# Residue replacements in a nanobody against a Bacillaceae sporulation protein

The target was a sporulation protein from Bacillaceae, possibly a single domain of it.

Target sequence: MDQSLTYLQEVLSNYTEEIDAIRDIDEKISTNQYPSENLFSRDLDEEESRILREIILKEIHHANESGDHERGYQLHEVYELLY

Starting nanobody, numbered sequentially along the chain: ELQLVESGGGLVQAGGSLTVSCAASGFTKNILMKGWSRQAPGKERELVAAIEVGHGTNYADTVKGRFTISRDNAKNTLYLQMNSLKPEDTAMYYCAAYDLSVEPDSGSPFNYWGQGTQVTVSG

Structure prediction before any mutation:
């Protein structure tokens, strides 16, 4: 699995028990085994992209505030592909 | 549609305790954040306490150590335990939520609100 998508799934795991929309996105990644974050991003509808952008942005800020700049960088790579 | 109904407000003596509750009904499976705000007469509404999925709880400085937010997911209910109450805690207390399926409101961390429950602290 792509490194950026691995970091993304780790982040999403914090939400999947409580937020159905995030669980559905996480299952899409696990089921479809996308070879790249580009192919993953193309497979999202407008609502999925909007929701994911919001979550990723919050998690980028959290990672950087906690000093985990590698996680912040990898999440930002996915963030840039979402509208 | 998400609906929020507060209960448990009332009159309490300074130094006393009170728990307010917020029952949620409707679709609750996309709620990123839930919490309590309050508004005293003539003042701006202020955030009191919130639980954010993935990030835990936060509190206004004016209530830290006195108030505790908690939830019961099986009942879709949010609680605010208020201890060591002071007259300045007198306000209308609003339950609020941020539903990810609805576009964000300008200027607010929440996009759904209850009607409020009055807490009055006499001292």
């Amino acid at each position: 699995m792509d490194q950026s998508l691995t970091y993304l799934q780790e982040v999403l795991s914090n939400y999947t028990e409580e937020i159905d929309a995030i669980r559905d996105i996480d299952e899409k990644i696990s089921t479809n085994q996308y070879p790249s974050e580009n192919l993953f991003s193309r497979d999202l509808d407008e609502e999925e992209s909007r929701i994911l952008r919001e979550i990723i942005l919050k998690e980028i800020h959290h990672a950087n505030e906690s000093g985990d700049h590698e996680r912040g960088y990898q999440l930002h790579e996915v963030y840039e592909l979402l509208y | 549609e998400l609906q929020l109904v507060e209960s448990g407000g009332g009159l309490v003596q300074a130094g006393g305790s009170l728990t307010v509750s917020c029952a949620a009904s409707g679709f609750t499976k996309n709620i990123l954040m839930k919490g309590w705000s309050r508004q005293a007469p003539g003042k701006e509404r202020e955030l009191v306490a919130a639980i954010e999925v993935g990030h835990g709880t936060n509190y206004a400085d004016t209530v830290k150590g006195r108030f505790t937010i908690s939830r019961d997911n099986a009942k879709n209910t949010l609680y605010l335990q208020m201890n060591s109450l002071k007259p300045e805690d007198t306000a209308m207390y609003y339950c609020a939520a941020y539903d990810l399926s609805v576009e964000p409101d300008s200027g607010s961390p929440f996009n759904y609100w209850g009607q409020g429950t009055q807490v009055t602290v006499s001292g």

Every structure and effect described here was computed, and none has been confirmed by experiment.

## 1. F27Y

With F27Y in CDR1, the predicted interface became neither stronger nor weaker. The original phenylalanine only grazed target D20, whereas tyrosine rested against it and formed a hydrogen bond. A hydroxyl suits an aspartate, but the binder's L32 and L100 also lost contact with target I19, which may have offset any benefit. The starting design remained the parent, the best design so far and the basis for the next variant.

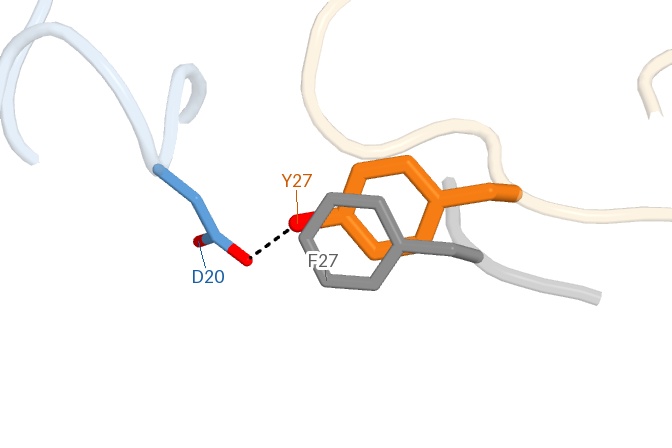
F27Y beside target D20, with the old side chain in gray, the new one in orange and the target in blue. Only one of the repeated predictions is pictured each time, with dashes for its possible hydrogen bonds; the discussion ignores those that don't recur across predictions.

## 2. Y98R

The Y98R variant in CDR3, set against the parent, was predicted to bind more strongly. Tyrosine had leaned on target E54, a helix residue, and hydrogen-bonded to it. Arginine made a salt bridge with the same glutamate, and the backbone of binder V102 gained a hydrogen bond to target R50.

The new arginine also sat close to the positive charge of target R50, but pairing with E54 apparently outweighed that repulsion. Y98R was carried forward into the new parent.

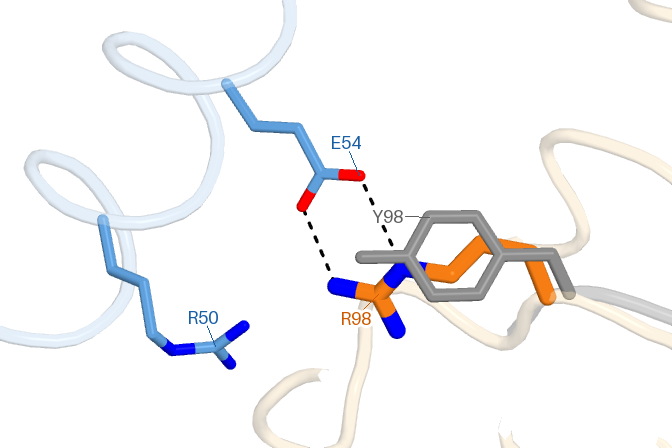
Y98R with target R50 and E54.

## 3. P104E

For predicted binding, P104E in CDR3 left the nanobody on par with the parent. Proline had only brushed target R50. A glutamate might in principle pair with that arginine, but in the model it lay near the like-charged target E54 and made no salt bridge. The replacement was not kept.

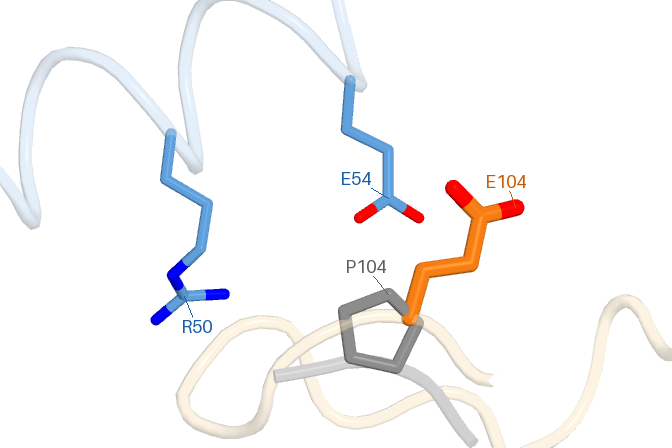
P104E with target R50 and E54.

## 4. E103P

Under E103P in CDR3, the modelled interface was about as strong as before. Glutamate had rested against target R50 without forming a salt bridge, and proline preserved that contact. This suggests that the position needed no negative charge and could accept a more constrained backbone. The parent stayed as it was.

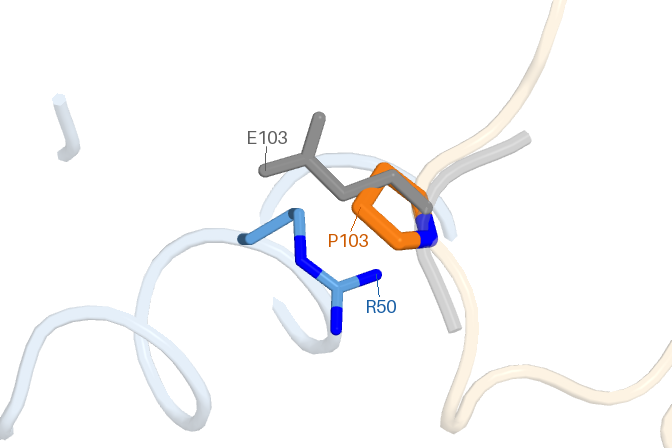
E103P next to target R50.

## 5. N30D, E52M, R98F and L100I

A variant combining N30D in CDR1, E52M in CDR2, and R98F and L100I in CDR3 was predicted to be a far weaker binder than the parent. It could not be placed reliably on the target, so only the old contacts offer clues.

Binder E52 and R98 had formed salt bridges with target K58 and E54, respectively, which methionine and phenylalanine cannot do. Binder N30 had hydrogen-bonded to the backbone of target A21, and an aspartate there might be repelled by the neighboring D20. Isoleucine also reshaped a side chain that had fitted against target I19 and I51. Any of these could have contributed, and the set was dropped.

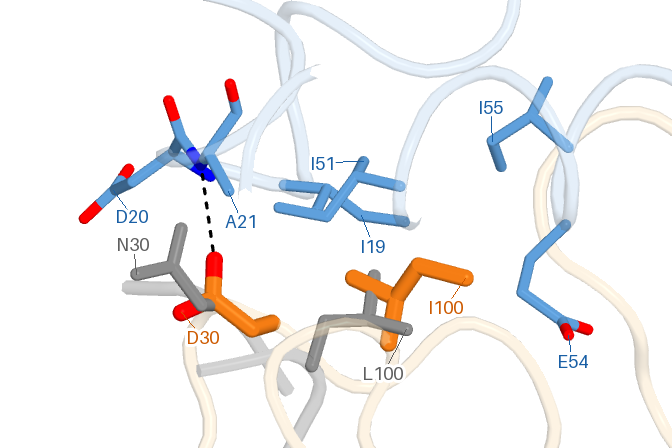
L100I and N30D with target I19, D20, A21, I51, E54 and I55.

## 6. V53W, G54R, L100V and P104L

Together, V53W and G54R in CDR2 and L100V and P104L in CDR3 left expected binding level with the parent. Tryptophan kept valine's contacts with target Y15 and E18, gave up I19 and hydrogen-bonded to the backbone of N14. Binder R54 lay against target N14 and Y15, where glycine had offered almost nothing.

The smaller V100 still reached target I19 and I51, while L104 found no lasting partner. In CDR1, K29 exchanged its backbone hydrogen bond with target D20 for a salt bridge. Gains and losses may have cancelled, and none of the replacements was kept.

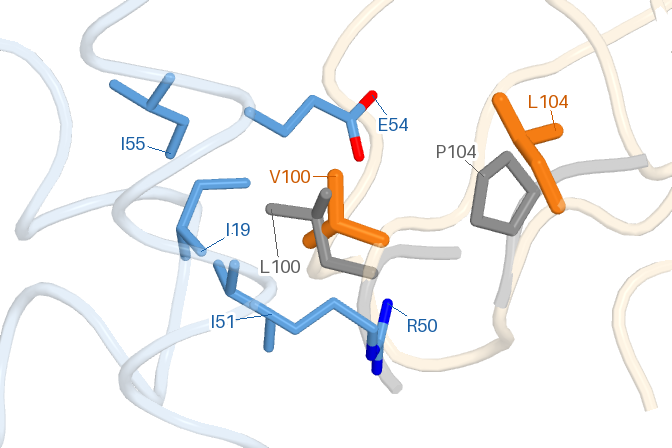
L100V and P104L with target I19, R50, I51, E54 and I55.

## 7. S101T

With S101T in CDR3, the computed strength of the interface was essentially unchanged. Serine had skimmed target E47 and R50. Threonine hydrogen-bonded to R50 through its backbone, an interaction that does not directly use the added methyl group. Binder L100 also reached target I22 and I55, but these extra contacts brought no clear advantage, and the parent was retained.

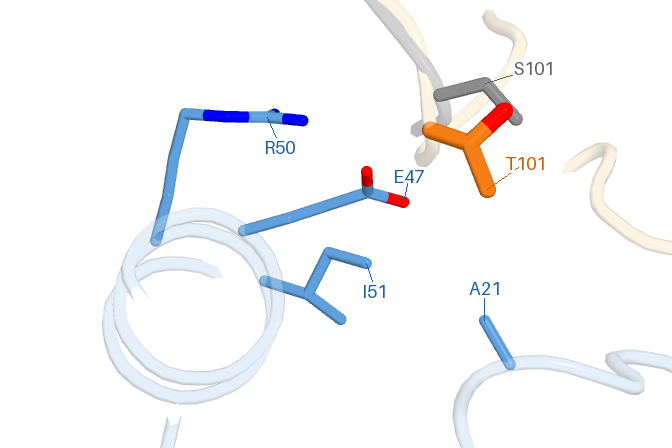
S101T with target A21, E47, R50 and I51.

## 8. H55Q

The H55Q variant in CDR2 was predicted to bind as well as the parent. Histidine had hydrogen-bonded to target Y15 and E59 and rested against H62, while glutamine made only glancing contact with Y15 and E59. Losing those bonds at no evident cost suggests they were worth little, as often happens when water can satisfy the same polar groups. Histidine stayed in the parent.

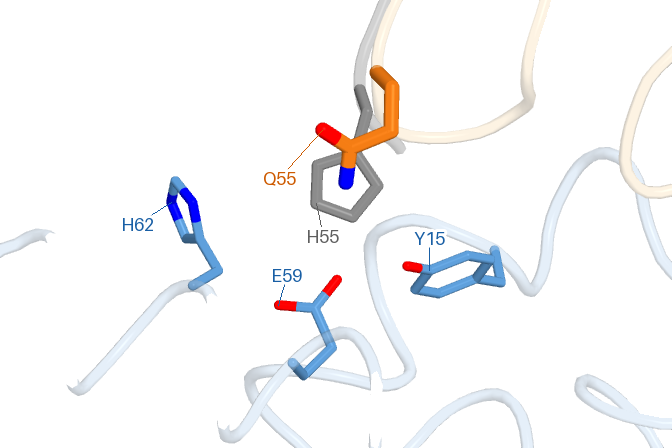
H55Q with target Y15, E59 and H62.

## 9. V53L

In predicted binding, V53L in CDR2 made the nanobody far inferior to the parent. Both side chains contacted target Y15, E18 and I19. Elsewhere, binder L32 lost target I55 and binder V102 lost its hydrogen bond to target R50, although other contacts appeared.

The contacts do not readily explain so large a drop. Size alone is also a poor explanation, since tryptophan had been accommodated here alongside other replacements in variant 6. Valine was retained.

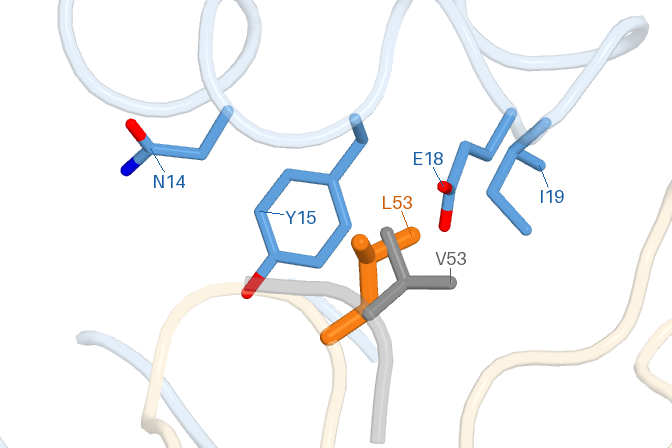
V53L with target N14, Y15, E18 and I19.

## 10. K29I, E52D, R98N and L100Y

Under K29I in CDR1, E52D in CDR2, and R98N and L100Y in CDR3, the predicted interface became much weaker, and no trustworthy binding arrangement emerged.

Aspartate kept the charge at binder position 52 but shortened its reach toward target K58. Asparagine removed the charge that had paired with target E54, and tyrosine put a large ring where leucine had met target I19 and I51. Binder K29 had bonded to target D20 through its backbone, which isoleucine could in principle still do. The blame cannot be assigned to any one replacement, and all were discarded.

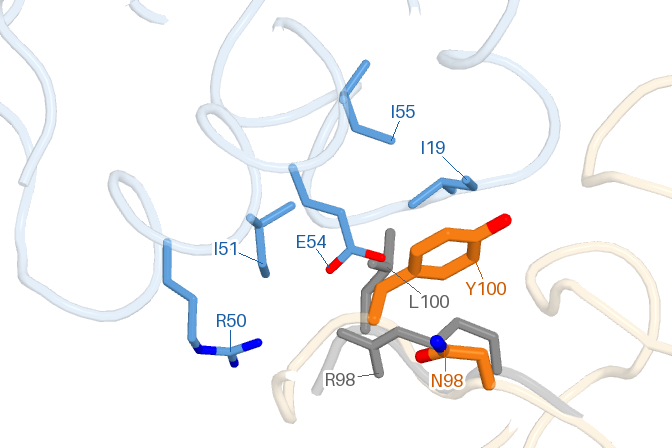
L100Y and R98N, laid onto the parent's pose, with target I19, R50, I51, E54 and I55.

## 11. E52Q, V53H, H55Y and S101N

The variant carrying E52Q, V53H and H55Y in CDR2 with S101N in CDR3 was computed to be a much weaker binder than the parent. Its position on the target was too uncertain for new contacts to be read.

Glutamine removed the charge facing target K58, and histidine put a polar ring where valine had met target Y15, E18 and I19. Both are plausible causes, although neither was separated from the other replacements. The parent was unchanged.

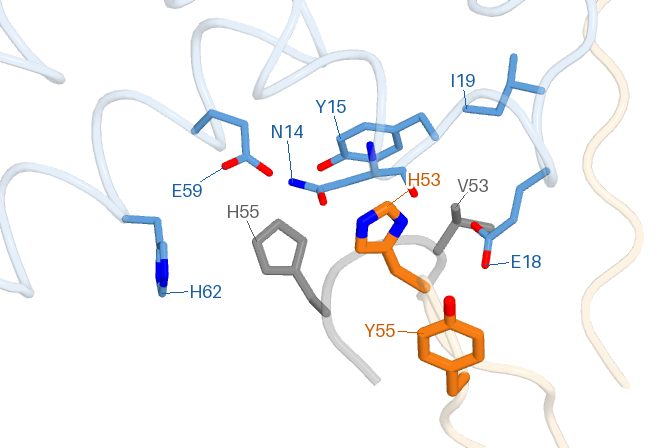
V53H and H55Y with target N14, Y15, E18, I19, E59 and H62.

## 12. K29G, H55Y, S101T and E103P

In modelled binding, K29G in CDR1, H55Y in CDR2, and S101T and E103P in CDR3 together put the nanobody on par with the parent. Glycine kept the backbone-to-backbone hydrogen bond with target D20, so that bond did not need the lysine side chain.

Tyrosine gave up histidine's hydrogen bonds and lay against target K58 and H62. Binder T101 and P103 met target R50 just as they had individually. The combination was tolerated but not adopted.

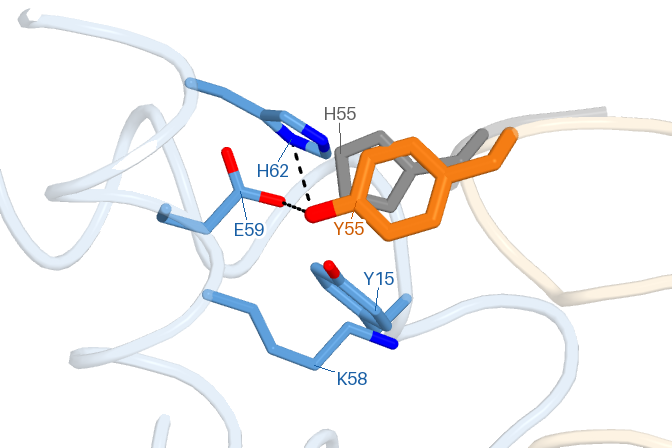
H55Y with target Y15, K58, E59 and H62.

## 13. L32F

With L32F in CDR1, the interface was predicted to weaken sharply. Phenylalanine touched the same target residues as leucine: Y15, I55 and K58. In CDR3, however, L100 lost target I19 and V102 lost its bond to target R50, while E103 gained a salt bridge with that arginine.

One reading is that the rigid ring fitted poorly where the target's helices meet and shifted the neighboring loop, though the contacts alone do not establish this. Leucine was kept.

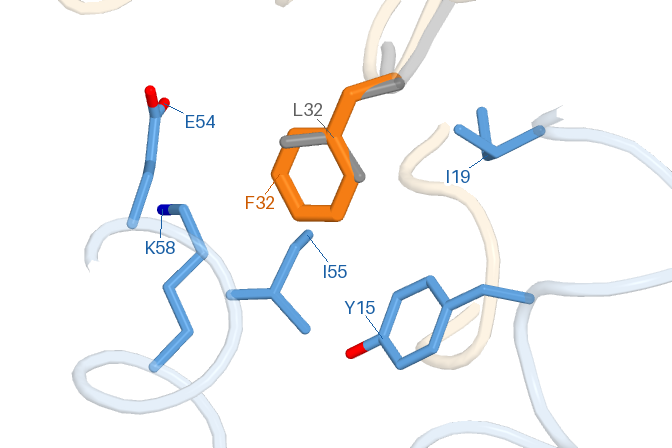
L32F with target Y15, I19, E54, I55 and K58.

## 14. E52L

Compared with the parent, the E52L variant in CDR2 was a weaker binder in the prediction. The salt bridge with target K58 disappeared, and leucine made no consistent contact in its place. New contacts elsewhere, including a salt bridge from binder E103 to target R50, did not compensate. Because position 52 changed alone here, this was the clearest evidence that its charge pair mattered. E52 was retained.

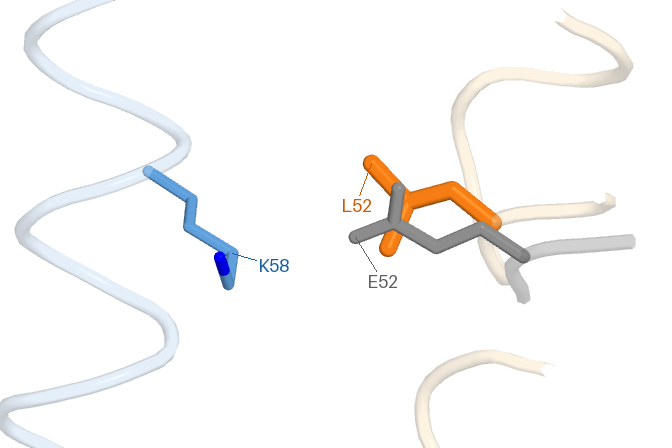
E52L beside target K58.

## 15. L100Y

On its own, L100Y in CDR3 made the nanobody far inferior to the parent in expected binding, and the model found no dependable placement for it. Leucine had nestled against target I19, I51 and E54 while its backbone bonded to R50.

That largely hydrophobic site had accepted valine in variant 6, so tyrosine was probably too bulky or too polar at its tip. This replacement could have been enough to account for variant 10, and it was rejected again.

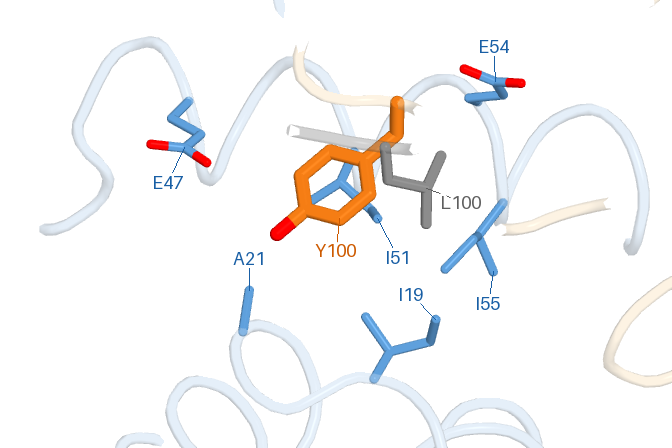
L100Y with target I19, A21, E47, I51, E54 and I55.

## 16. H55R, E103D, P104S and P109G

Under H55R in CDR2 with E103D, P104S and P109G in CDR3, the predicted interface neither gained nor lost appreciable strength. Arginine kept contact with target H62 without histidine's hydrogen bonds, and aspartate still rested on target R50. Binder S104 and G109 had no stable contact with the target.

Binder L100 lost target I19 and binder V102 lost its bond to target R50, so those losses alone probably did not explain variants 9 and 13. The parent stood.

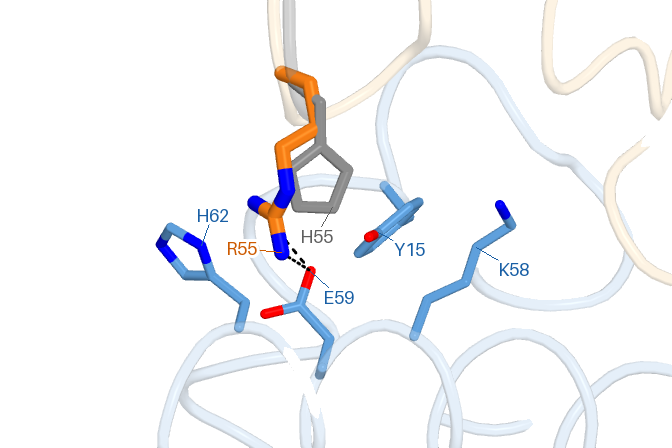
H55R with target Y15, K58, E59 and H62.

## 17. K29G, M33R, H55F and E103P

The variant with K29G and M33R in CDR1, H55F in CDR2 and E103P in CDR3 was predicted to be a far stronger binder than the parent. Phenylalanine lay along target K58, E59 and H62, a helix face where a ring can cover the carbon-rich parts of polar side chains. Binder G29 kept its backbone bond to target D20, which also gained contact with binder F27 and a hydrogen bond from binder N30. P103 stayed against target R50.

K29G and E103P had appeared in variant 12 without benefit, which points toward H55F, M33R or the combination, though none was isolated. Binder M33 had made no lasting target contact, and R33 merely sat near the like-charged target K58, so its contacts offer no reason for a gain. All four replacements were carried forward.

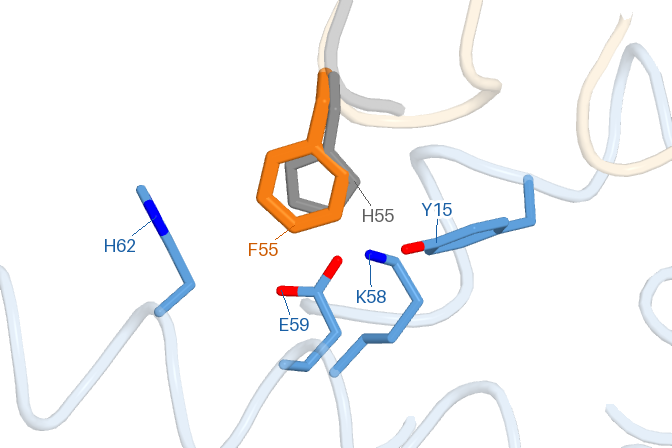
H55F with target Y15, K58, E59 and H62.

## The final design and what the target favors

Variant 17 was the best design overall. It carried K29G, M33R, H55F, Y98R and E103P, and was predicted to bind far better than the starting nanobody, with a confidently modelled interface.

Final sequence: ELQLVESGGGLVQAGGSLTVSCAASGFTGNILRKGWSRQAPGKERELVAAIEVGFGTNYADTVKGRFTISRDNAKNTLYLQMNSLKPEDTAMYYCAARDLSVPPDSGSPFNYWGQGTQVTVSG

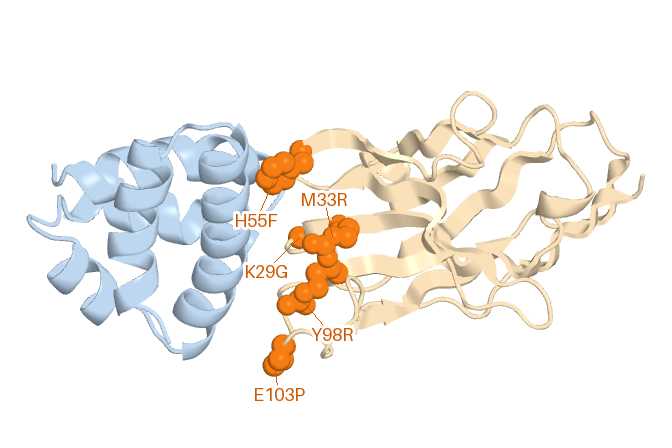
The final complex, with the target in pale blue, the binder in pale orange and side chains that differ from the start as orange spheres.

The predictions favor a compact aliphatic center, with binder L32, V53 and L100 covering target Y15, I19, I51 and I55. Around it they favor complementary charges: binder E52 against target K58 and binder R98 against target E54. Framework R71 also paired with target E18, but was never varied.

At the edges, CDR1 held target D20 and A21, and CDR3 held target R50, largely through hydrogen bonds involving backbone atoms. Binder positions 29, 101, 103 and 104 accepted different side chains. Position 55 did not need its hydrogen bonds, and the best design had phenylalanine there together with arginine at 33, a pair worth keeping together until they are tested separately.

The predictions argue against phenylalanine at binder position 32, tyrosine at 100, leucine at 53 and loss of the negative charge at 52. At the center of this interface, even a conservative replacement that touched the same target residues could greatly weaken predicted binding.